The target is a DUF3263 domain-containing protein from Actinomycetes.

Target sequence: MALSQLDLAVLAVERRTFRRRGEKEQAVRDELDLSATRYYQRLNALLDDPEALAADPVLVGRLRRLRDERTAGRDLDVGPAPRGQRDDRQDPPG

Starting antibody Fv, numbered sequentially along each chain: VH: QVQLQQSGPELVKPGASVKISCKASGYSFTSNTFNWVKQRPGQGLEWIGRILILYVLKNYSEKFKGKATLTADKSSSTAYMHLSSLTSVDSAVYFCARRGGRPGSDHDLHYWGQGTSVTVSS VL: DILLTQSPAILSVSPGERVSLSCRASQSIDKSLHWYQQRTNGSPRPLIKYNDKLASGIPSRFSGSGSGTDFTLNINSVESEDIADYFCQQVDDGPKTFGAGTKLELK

Backbone model:
Amino acid sequence: MALSQLDLAVLAVERRTFRRRGEKEQAVRDELDLSATRYYQRLNALLDDPEALAADPVLVGRLRRLRDERTAGRDLDVGPAPRGQRDDRQDPPG
Amino acid sequence: QVQLQQSGPELVKPGASVKISCKASGYSFTSNTFNWVKQRPGQGLEWIGRILILYVLKNYSEKFKGKATLTADKSSSTAYMHLSSLTSVDSAVYFCARRGGRPGSDHDLHYWGQGTSVTVSS
Amino acid sequence: DILLTQSPAILSVSPGERVSLSCRASQSIDKSLHWYQQRTNGSPRPLIKYNDKLASGIPSRFSGSGSGTDFTLNINSVESEDIADYFCQQVDDGPKTFGAGTKLELK
């Protein structure tokens, strides 16, 4: 079963990097017209969809792993920059 | 300021179709939606649906599936609503509306068009 | 779809009165409720966003209260310019439904 256009848009948002707290939820509201609660409900269901894994195995695999680590009780504080990214580059203040 | 200009009044026969336009000027980069609302004379507001221009995503109230079709032209900042198989219950004023212009600061239907009157007469 | 029930359908008031207009949701919507004013032959005008945030340019005599399923629009001291229809709208989930409205009229 092919993914919906909204499902594809959710995956597109998940491929992006957000630097400031709340920036992702703002983008979701502005671009998808979804509350954070509804967005994450949909994302969680999407991660269990085999078509989502087929569409982007690297992204979905990583997101499934992060979800599994959280449910296993791992500490999720400190949302550092994703590993492998250069943290010494910053946009100027807006 | 964002302004929404809708197409003019329509007088049509039962069974016909109409296409209403809503052109935005002063477009906000972050305001990406057009919502459509129906109001019959002396009655309340009914949400028909919305179109998200960036991803071309459409969402309809169940009542209006099969009746309304939403499209948009991003280059002209114009949204369209096509209403098919018109009957007397479709006679109403139809509004387009959008959220406010600043990112994250306004999530309501802040900007409203002037409305387009559709009259279906036998 | 989330049903919104507004009451009363019609409320007759004198200038200076304090009034409260009710909107009830068929399920909890937290604070995801907007209020609009619509004068005769006009387009809807935002009044209150997310239950308790006054929209730009709206006089402070308007306020919103409540949460969950029960919401109230308050007008502290009604003025003649406030004679209009008032609608609530939920923006929590699914179709962004409206209530049927309350007509505010002069005695």

All structures and binding changes here are computed rather than measured, and reflect how a prediction rates each variant's interface.

## Variant 1: heavy-chain 54, light-chain 93

When it comes to L to F at heavy-chain position 54 with D to T at light-chain position 93, predicted binding gets worse. In the starting antibody, L54 of CDR-H2 rests against target E31, and D93 of CDR-L3 forms a salt bridge with target R38. Threonine cannot supply that charge, a plausible cost, but the variant's placement is uncertain and either replacement could be responsible. The starting antibody remains the working design.

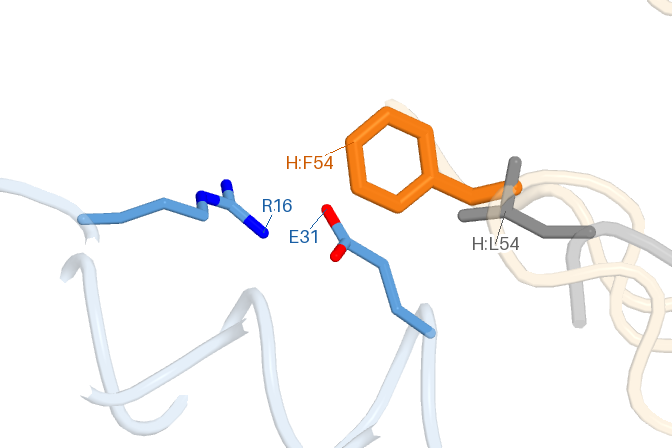
Heavy-chain L to F at position 54 near target R16 and E31, with the old side chain gray, the new one orange and target residues blue. Only one of the repeated predictions is pictured each time, with dashes for its possible hydrogen bonds; the description keeps to bonds found in a majority of the models.

## Variant 2: heavy-chain 57 and 99

Pairing L to W at heavy-chain position 57 with R to K at heavy-chain position 99 makes predicted binding little different. L57, in CDR-H2, lies against the target's helical Q5 and L6. Tryptophan also reaches target A9 and L32 and hydrogen-bonds to Q5. In CDR-H3, R99 holds the backbone of target D30, whereas lysine binds the backbone of target R29 and pairs with target D33.

The antibody shifts and gains light-chain hydrogen bonds to target R29 and S35, yet the extra contacts bring no clear benefit. Neither replacement is kept.

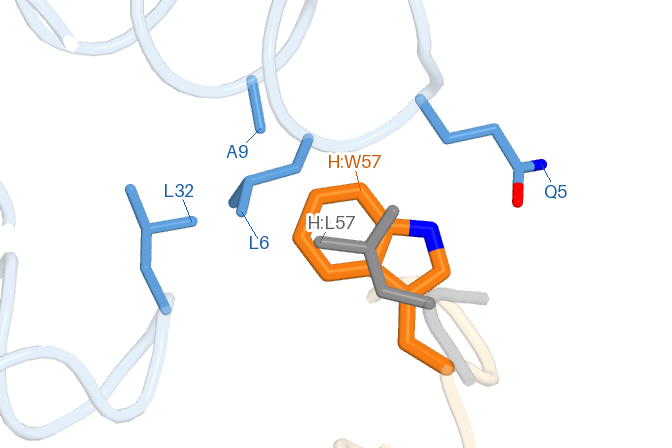
Heavy-chain L to W at position 57, with target Q5, L6, A9 and L32.

## Variant 3: heavy-chain 99 and 107

With R to K at heavy-chain position 99 and H to D at heavy-chain position 107, the modelled complex stays about as strong as before. Lysine trades arginine's backbone hydrogen bond for a salt bridge to target D30 and no longer crowds the positive target R29. H107 leans on R29, but the aspartate finds no lasting partner. Gains and losses may cancel, and the working design stands.

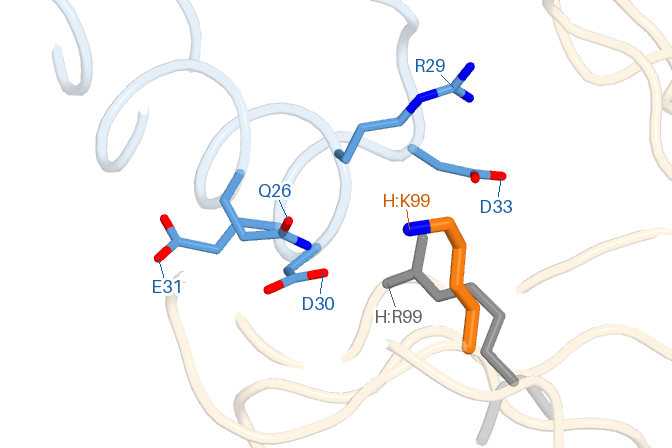
Heavy-chain R to K at position 99, with target Q26, R29, D30, E31 and D33.

## Variant 4: heavy-chain 104

If you change G to E at heavy-chain position 104, predicted binding stays roughly put. This CDR-H3 glycine only grazes target Q26 and D30, so it may be too peripheral for a new charge to matter much. The glutamate's contacts cannot be read reliably, and it is not kept.

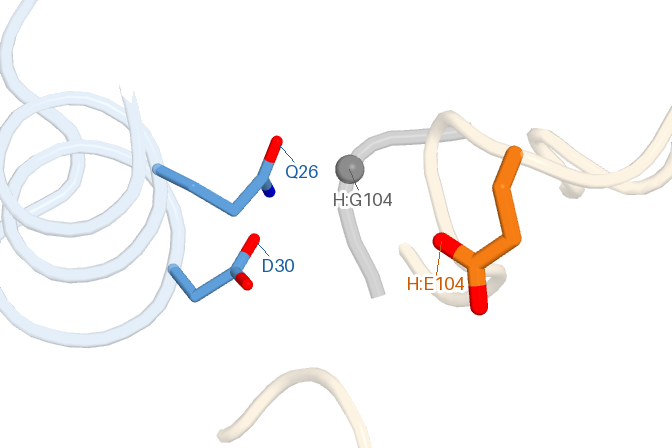
Heavy-chain G to E at position 104, overlaid on the earlier design's pose, with target Q26 and D30.

## Variant 5: light-chain 92 and 93

If D to Q goes ahead at both light-chain positions 92 and 93, the working design is expected to remain the better binder. Both aspartates form salt bridges with R38, on a target helix. Glutamine can hydrogen-bond but is neutral, so the likely cost is lost charge pairing, although the new pose is too uncertain to confirm it. The aspartates stay.

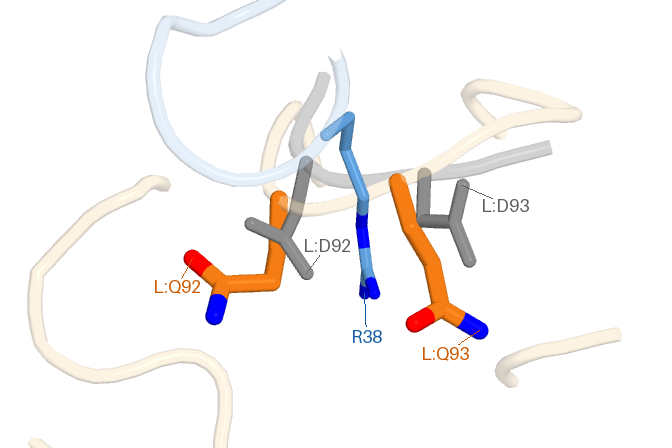
Light-chain D to Q at positions 92 and 93, overlaid on the earlier design's pose, with target R38.

## Variant 6: heavy-chain 99, light-chain 92

R to F at heavy-chain position 99, together with D to T at light-chain position 92, seems to leave predicted affinity about intact. Phenylalanine cannot make arginine's hydrogen bond to target D30, nor threonine the salt bridge to target R38. With no dependable pose, the tolerance is unexplained, though light-chain D93 is still available to R38. Neither replacement is carried forward.

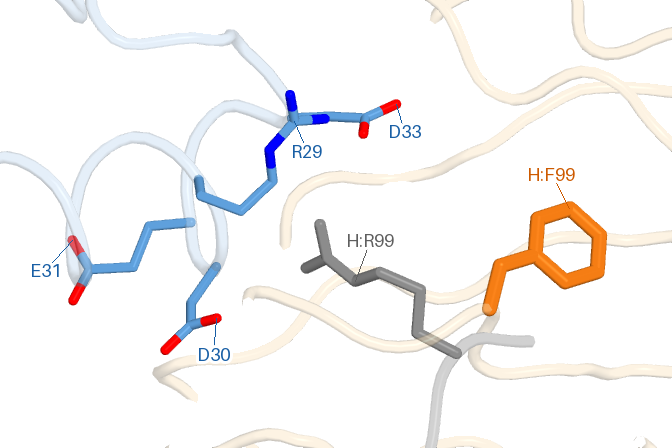
Heavy-chain R to F at position 99, with target R29, D30, E31 and D33.

## Variant 7: heavy-chain 104, light-chain 91

As for G to A at heavy-chain position 104 with V to I at light-chain position 91, predicted binding stays about where it was. The glycine skims target Q26 and D30, and the CDR-L3 valine skims target R29. Neither larger side chain holds a contact. As the antibody shifts, heavy-chain Y55 gains a hydrogen bond to target R16, while heavy-chain R50 loses its packing against target D33. This looks like an even trade, and the working design is unchanged.

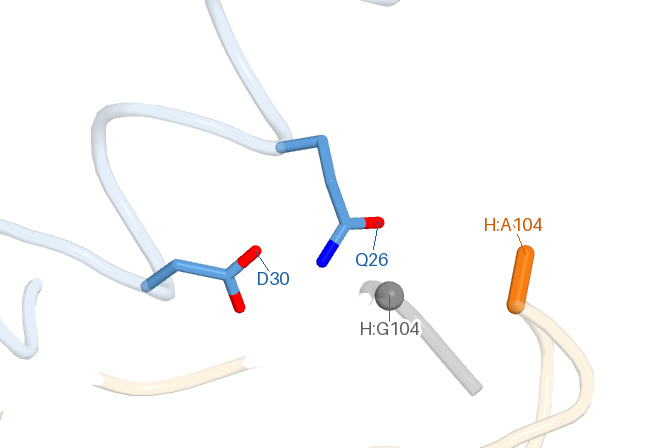
Heavy-chain G to A at position 104, with target Q26 and D30.

## Variant 8: heavy-chain 32 and 57

N to L at heavy-chain position 32 with L to S at heavy-chain position 57 makes predicted binding weaker. N32, in CDR-H1, only brushes target D30, while L57 covers target Q5 and L6. Small, polar serine probably covers that patch poorly, but leucine beside an acidic residue could also hurt. The variant has no trustworthy pose and is dropped.

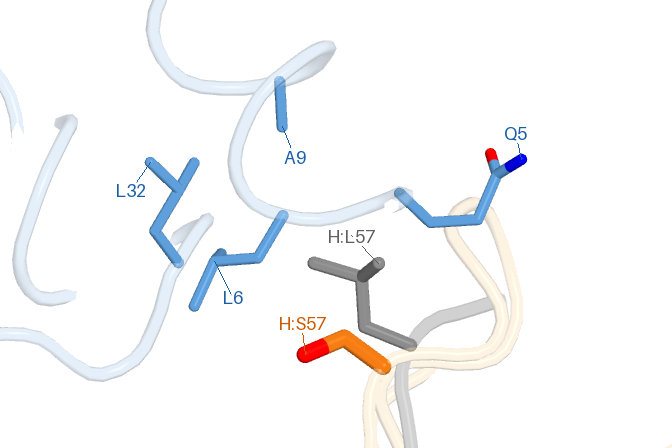
Heavy-chain L to S at position 57, with target Q5, L6, A9 and L32.

## Variant 9: heavy-chain 33 and 57

Owing to T to A at heavy-chain position 33 and L to V at heavy-chain position 57, the complex is predicted to strengthen. The CDR-H1 threonine hardly reaches D33 in a target loop, whereas alanine settles against it, perhaps because a smaller side chain allows a closer approach. Valine keeps leucine's hold on target Q5 and L6 with less bulk. The credit cannot be divided, and both replacements enter the working design.

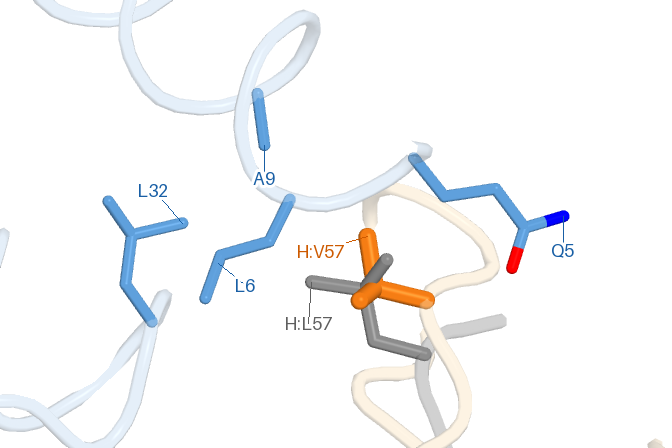
Heavy-chain L to V at position 57, with target Q5, L6, A9 and L32.

## Variant 10: heavy-chain 57, light-chain 91

If you change V to W at heavy-chain position 57 and V to D at light-chain position 91, predicted binding goes down. The heavy-chain valine sits against target Q5 and L6, the light-chain one at the fringe of target R29, and the new contacts are unresolved. Tryptophan was tolerated in variant 2, which casts suspicion on the aspartate, but the surrounding residues differ too. Both valines stay.

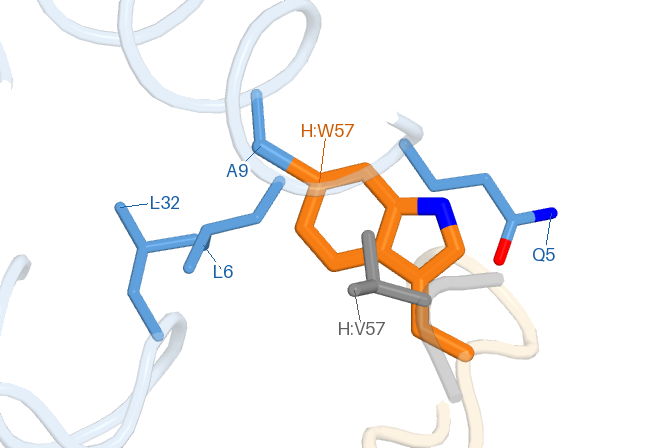
Heavy-chain V to W at position 57, with target Q5, L6, A9 and L32.

## Variant 11: heavy-chain 99, light-chain 93

If R to N at heavy-chain position 99 and D to S at light-chain position 93 go ahead, the working design is predicted to be by far the better binder. R99 now lies along target R29 and D30 and forms a salt bridge with D30, while D93 pairs with target R38. The replacements remove charge from both sites, and no reliable pose emerges. Since position 99 tolerated neutral phenylalanine earlier, and every variant lacking D93 has fared worse, the aspartate is the stronger suspect. Both replacements are discarded.

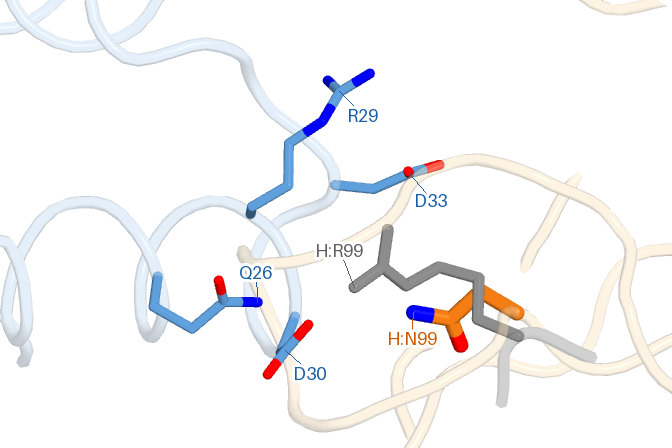
Heavy-chain R to N at position 99, overlaid on the earlier design's pose, with target Q26, R29, D30 and D33.

## Variant 12: heavy-chain 54 and 102

L to R at heavy-chain position 54, with R to Y at heavy-chain position 102, seems to enhance predicted affinity. Arginine preserves leucine's packing against target E31 and adds a salt bridge to it, apparently worth the nearness of the positive target R16. Position 102, in CDR-H3, holds no persistent contact before or after.

Elsewhere, heavy-chain A33 gains a backbone-to-backbone hydrogen bond with target D30, and heavy-chain H107 meets target Q26. The salt bridge is the simplest explanation, though the tyrosine may help indirectly. Both join the working design.

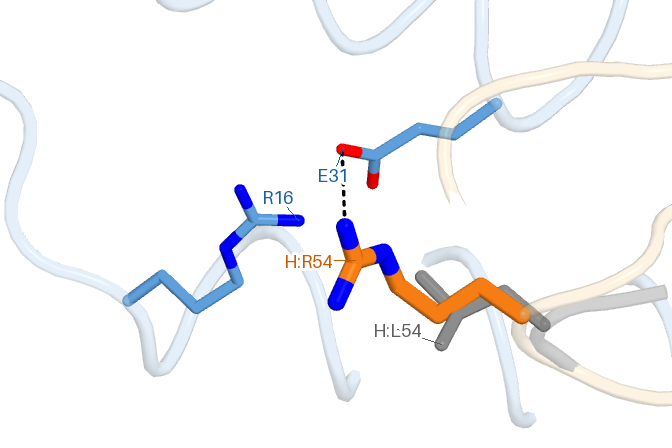
Heavy-chain L to R at position 54, with target R16 and E31.

## Variant 13: light-chain 28 and 92

When it comes to S to A at light-chain position 28 with D to Y at light-chain position 92, predicted binding gets worse. Position 28, in CDR-L1, has no stable contact either way. D92 is salt-bridged to target R38, which tyrosine scarcely reaches.

The antibody moves, bringing heavy-chain Y102 against target Q26, but heavy-chain A33 loses target D30 and D33, and heavy-chain H107 loses Q26. Because neutral threonine was tolerated at 92, bulk and the shifted pose may matter beyond the lost charge. The working design stands.

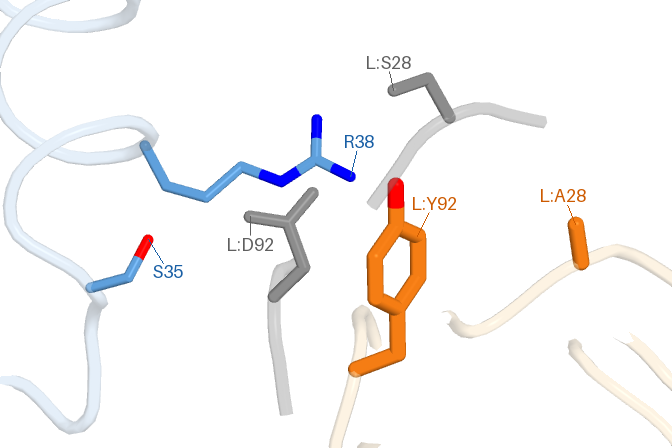
Light-chain D to Y at position 92 and S to A at position 28, with target S35 and R38.

## Variant 14: light-chain 55

A to V at light-chain position 55 makes predicted binding stronger. Neither side chain at this CDR-L2 position stays in touch with the target. The pose shifts, however: heavy-chain R50 closes onto target D33, heavy-chain H110 hydrogen-bonds to it, and heavy-chain H107 meets target D30. The effect appears indirect, perhaps through the way CDR-H3 is seated against the light chain. The valine is carried forward.

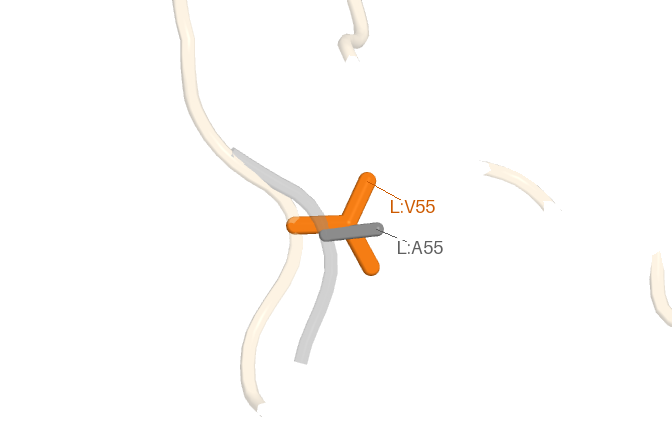
Light-chain A to V at position 55, with the old binder overlaid on the new pose and no target residue close enough to draw.

## Variant 15: heavy-chain 31 and 101

Owing to S to G at heavy-chain position 31 and G to S at heavy-chain position 101, the modelled complex weakens. Position 31, in CDR-H1, grazes target D30 and E31 before and after, while position 101, in CDR-H3, loses its light touch on D30. The antibody shifts, heavy-chain N35 and H110 lose their hydrogen bonds to target D33, and heavy-chain H107 leaves D30. Moving glycines may alter the loop shapes that support those contacts. Neither replacement is kept.

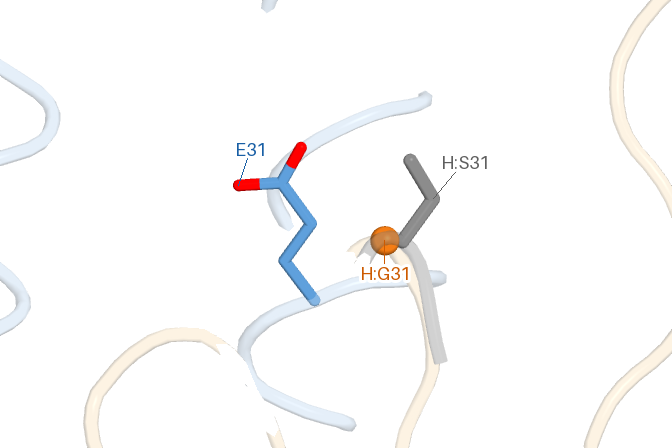
Heavy-chain S to G at position 31, with target E31.

## What the predictions favor

The best design is variant 14, carrying heavy-chain A33, R54, V57 and Y102 and light-chain V55. It is predicted to bind far better than the start, with moderate confidence in its interface.

Final sequence: VH: QVQLQQSGPELVKPGASVKISCKASGYSFTSNAFNWVKQRPGQGLEWIGRILIRYVVKNYSEKFKGKATLTADKSSSTAYMHLSSLTSVDSAVYFCARRGGYPGSDHDLHYWGQGTSVTVSS VL: DILLTQSPAILSVSPGERVSLSCRASQSIDKSLHWYQQRTNGSPRPLIKYNDKLVSGIPSRFSGSGSGTDFTLNINSVESEDIADYFCQQVDDGPKTFGAGTKLELK

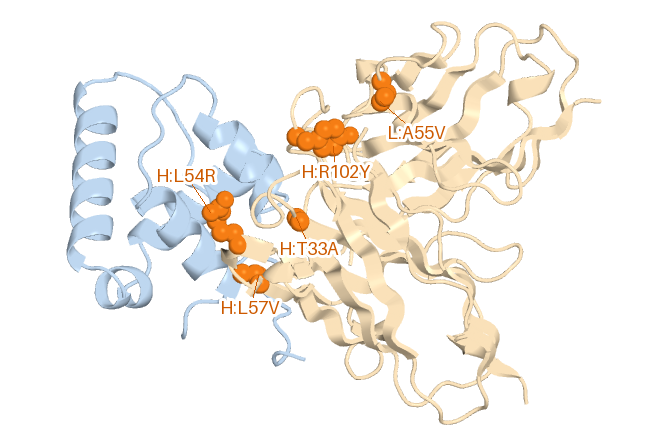
The whole final complex, with the target pale blue, the binder pale orange and side chains that differ from the start as orange spheres.

The predictions favor positive and hydrogen-bonding side chains around the target's acidic D30, E31 and D33. Heavy-chain R50 and R99 and light-chain K96 pair with D33, supported by heavy-chain N35, H110 and a small A33. Heavy-chain R54 pairs with E31, and heavy-chain H107 engages D30. The target's arginines call for acids: heavy-chain D108 for R29, and light-chain D92 and especially D93 for R38.

The target's helical patch of L6, A9, A12, V13 and L32 suits the hydrophobic and aromatic heavy-chain L52, Y55 and V57, with no evident reward for extra bulk at 57. Since most replacements came in pairs, the cautions are inferences: avoid neutralizing light-chain D93, putting a bulky ring at light-chain 92 or a small polar residue at heavy-chain 57, and disturbing the loops that surround target D33.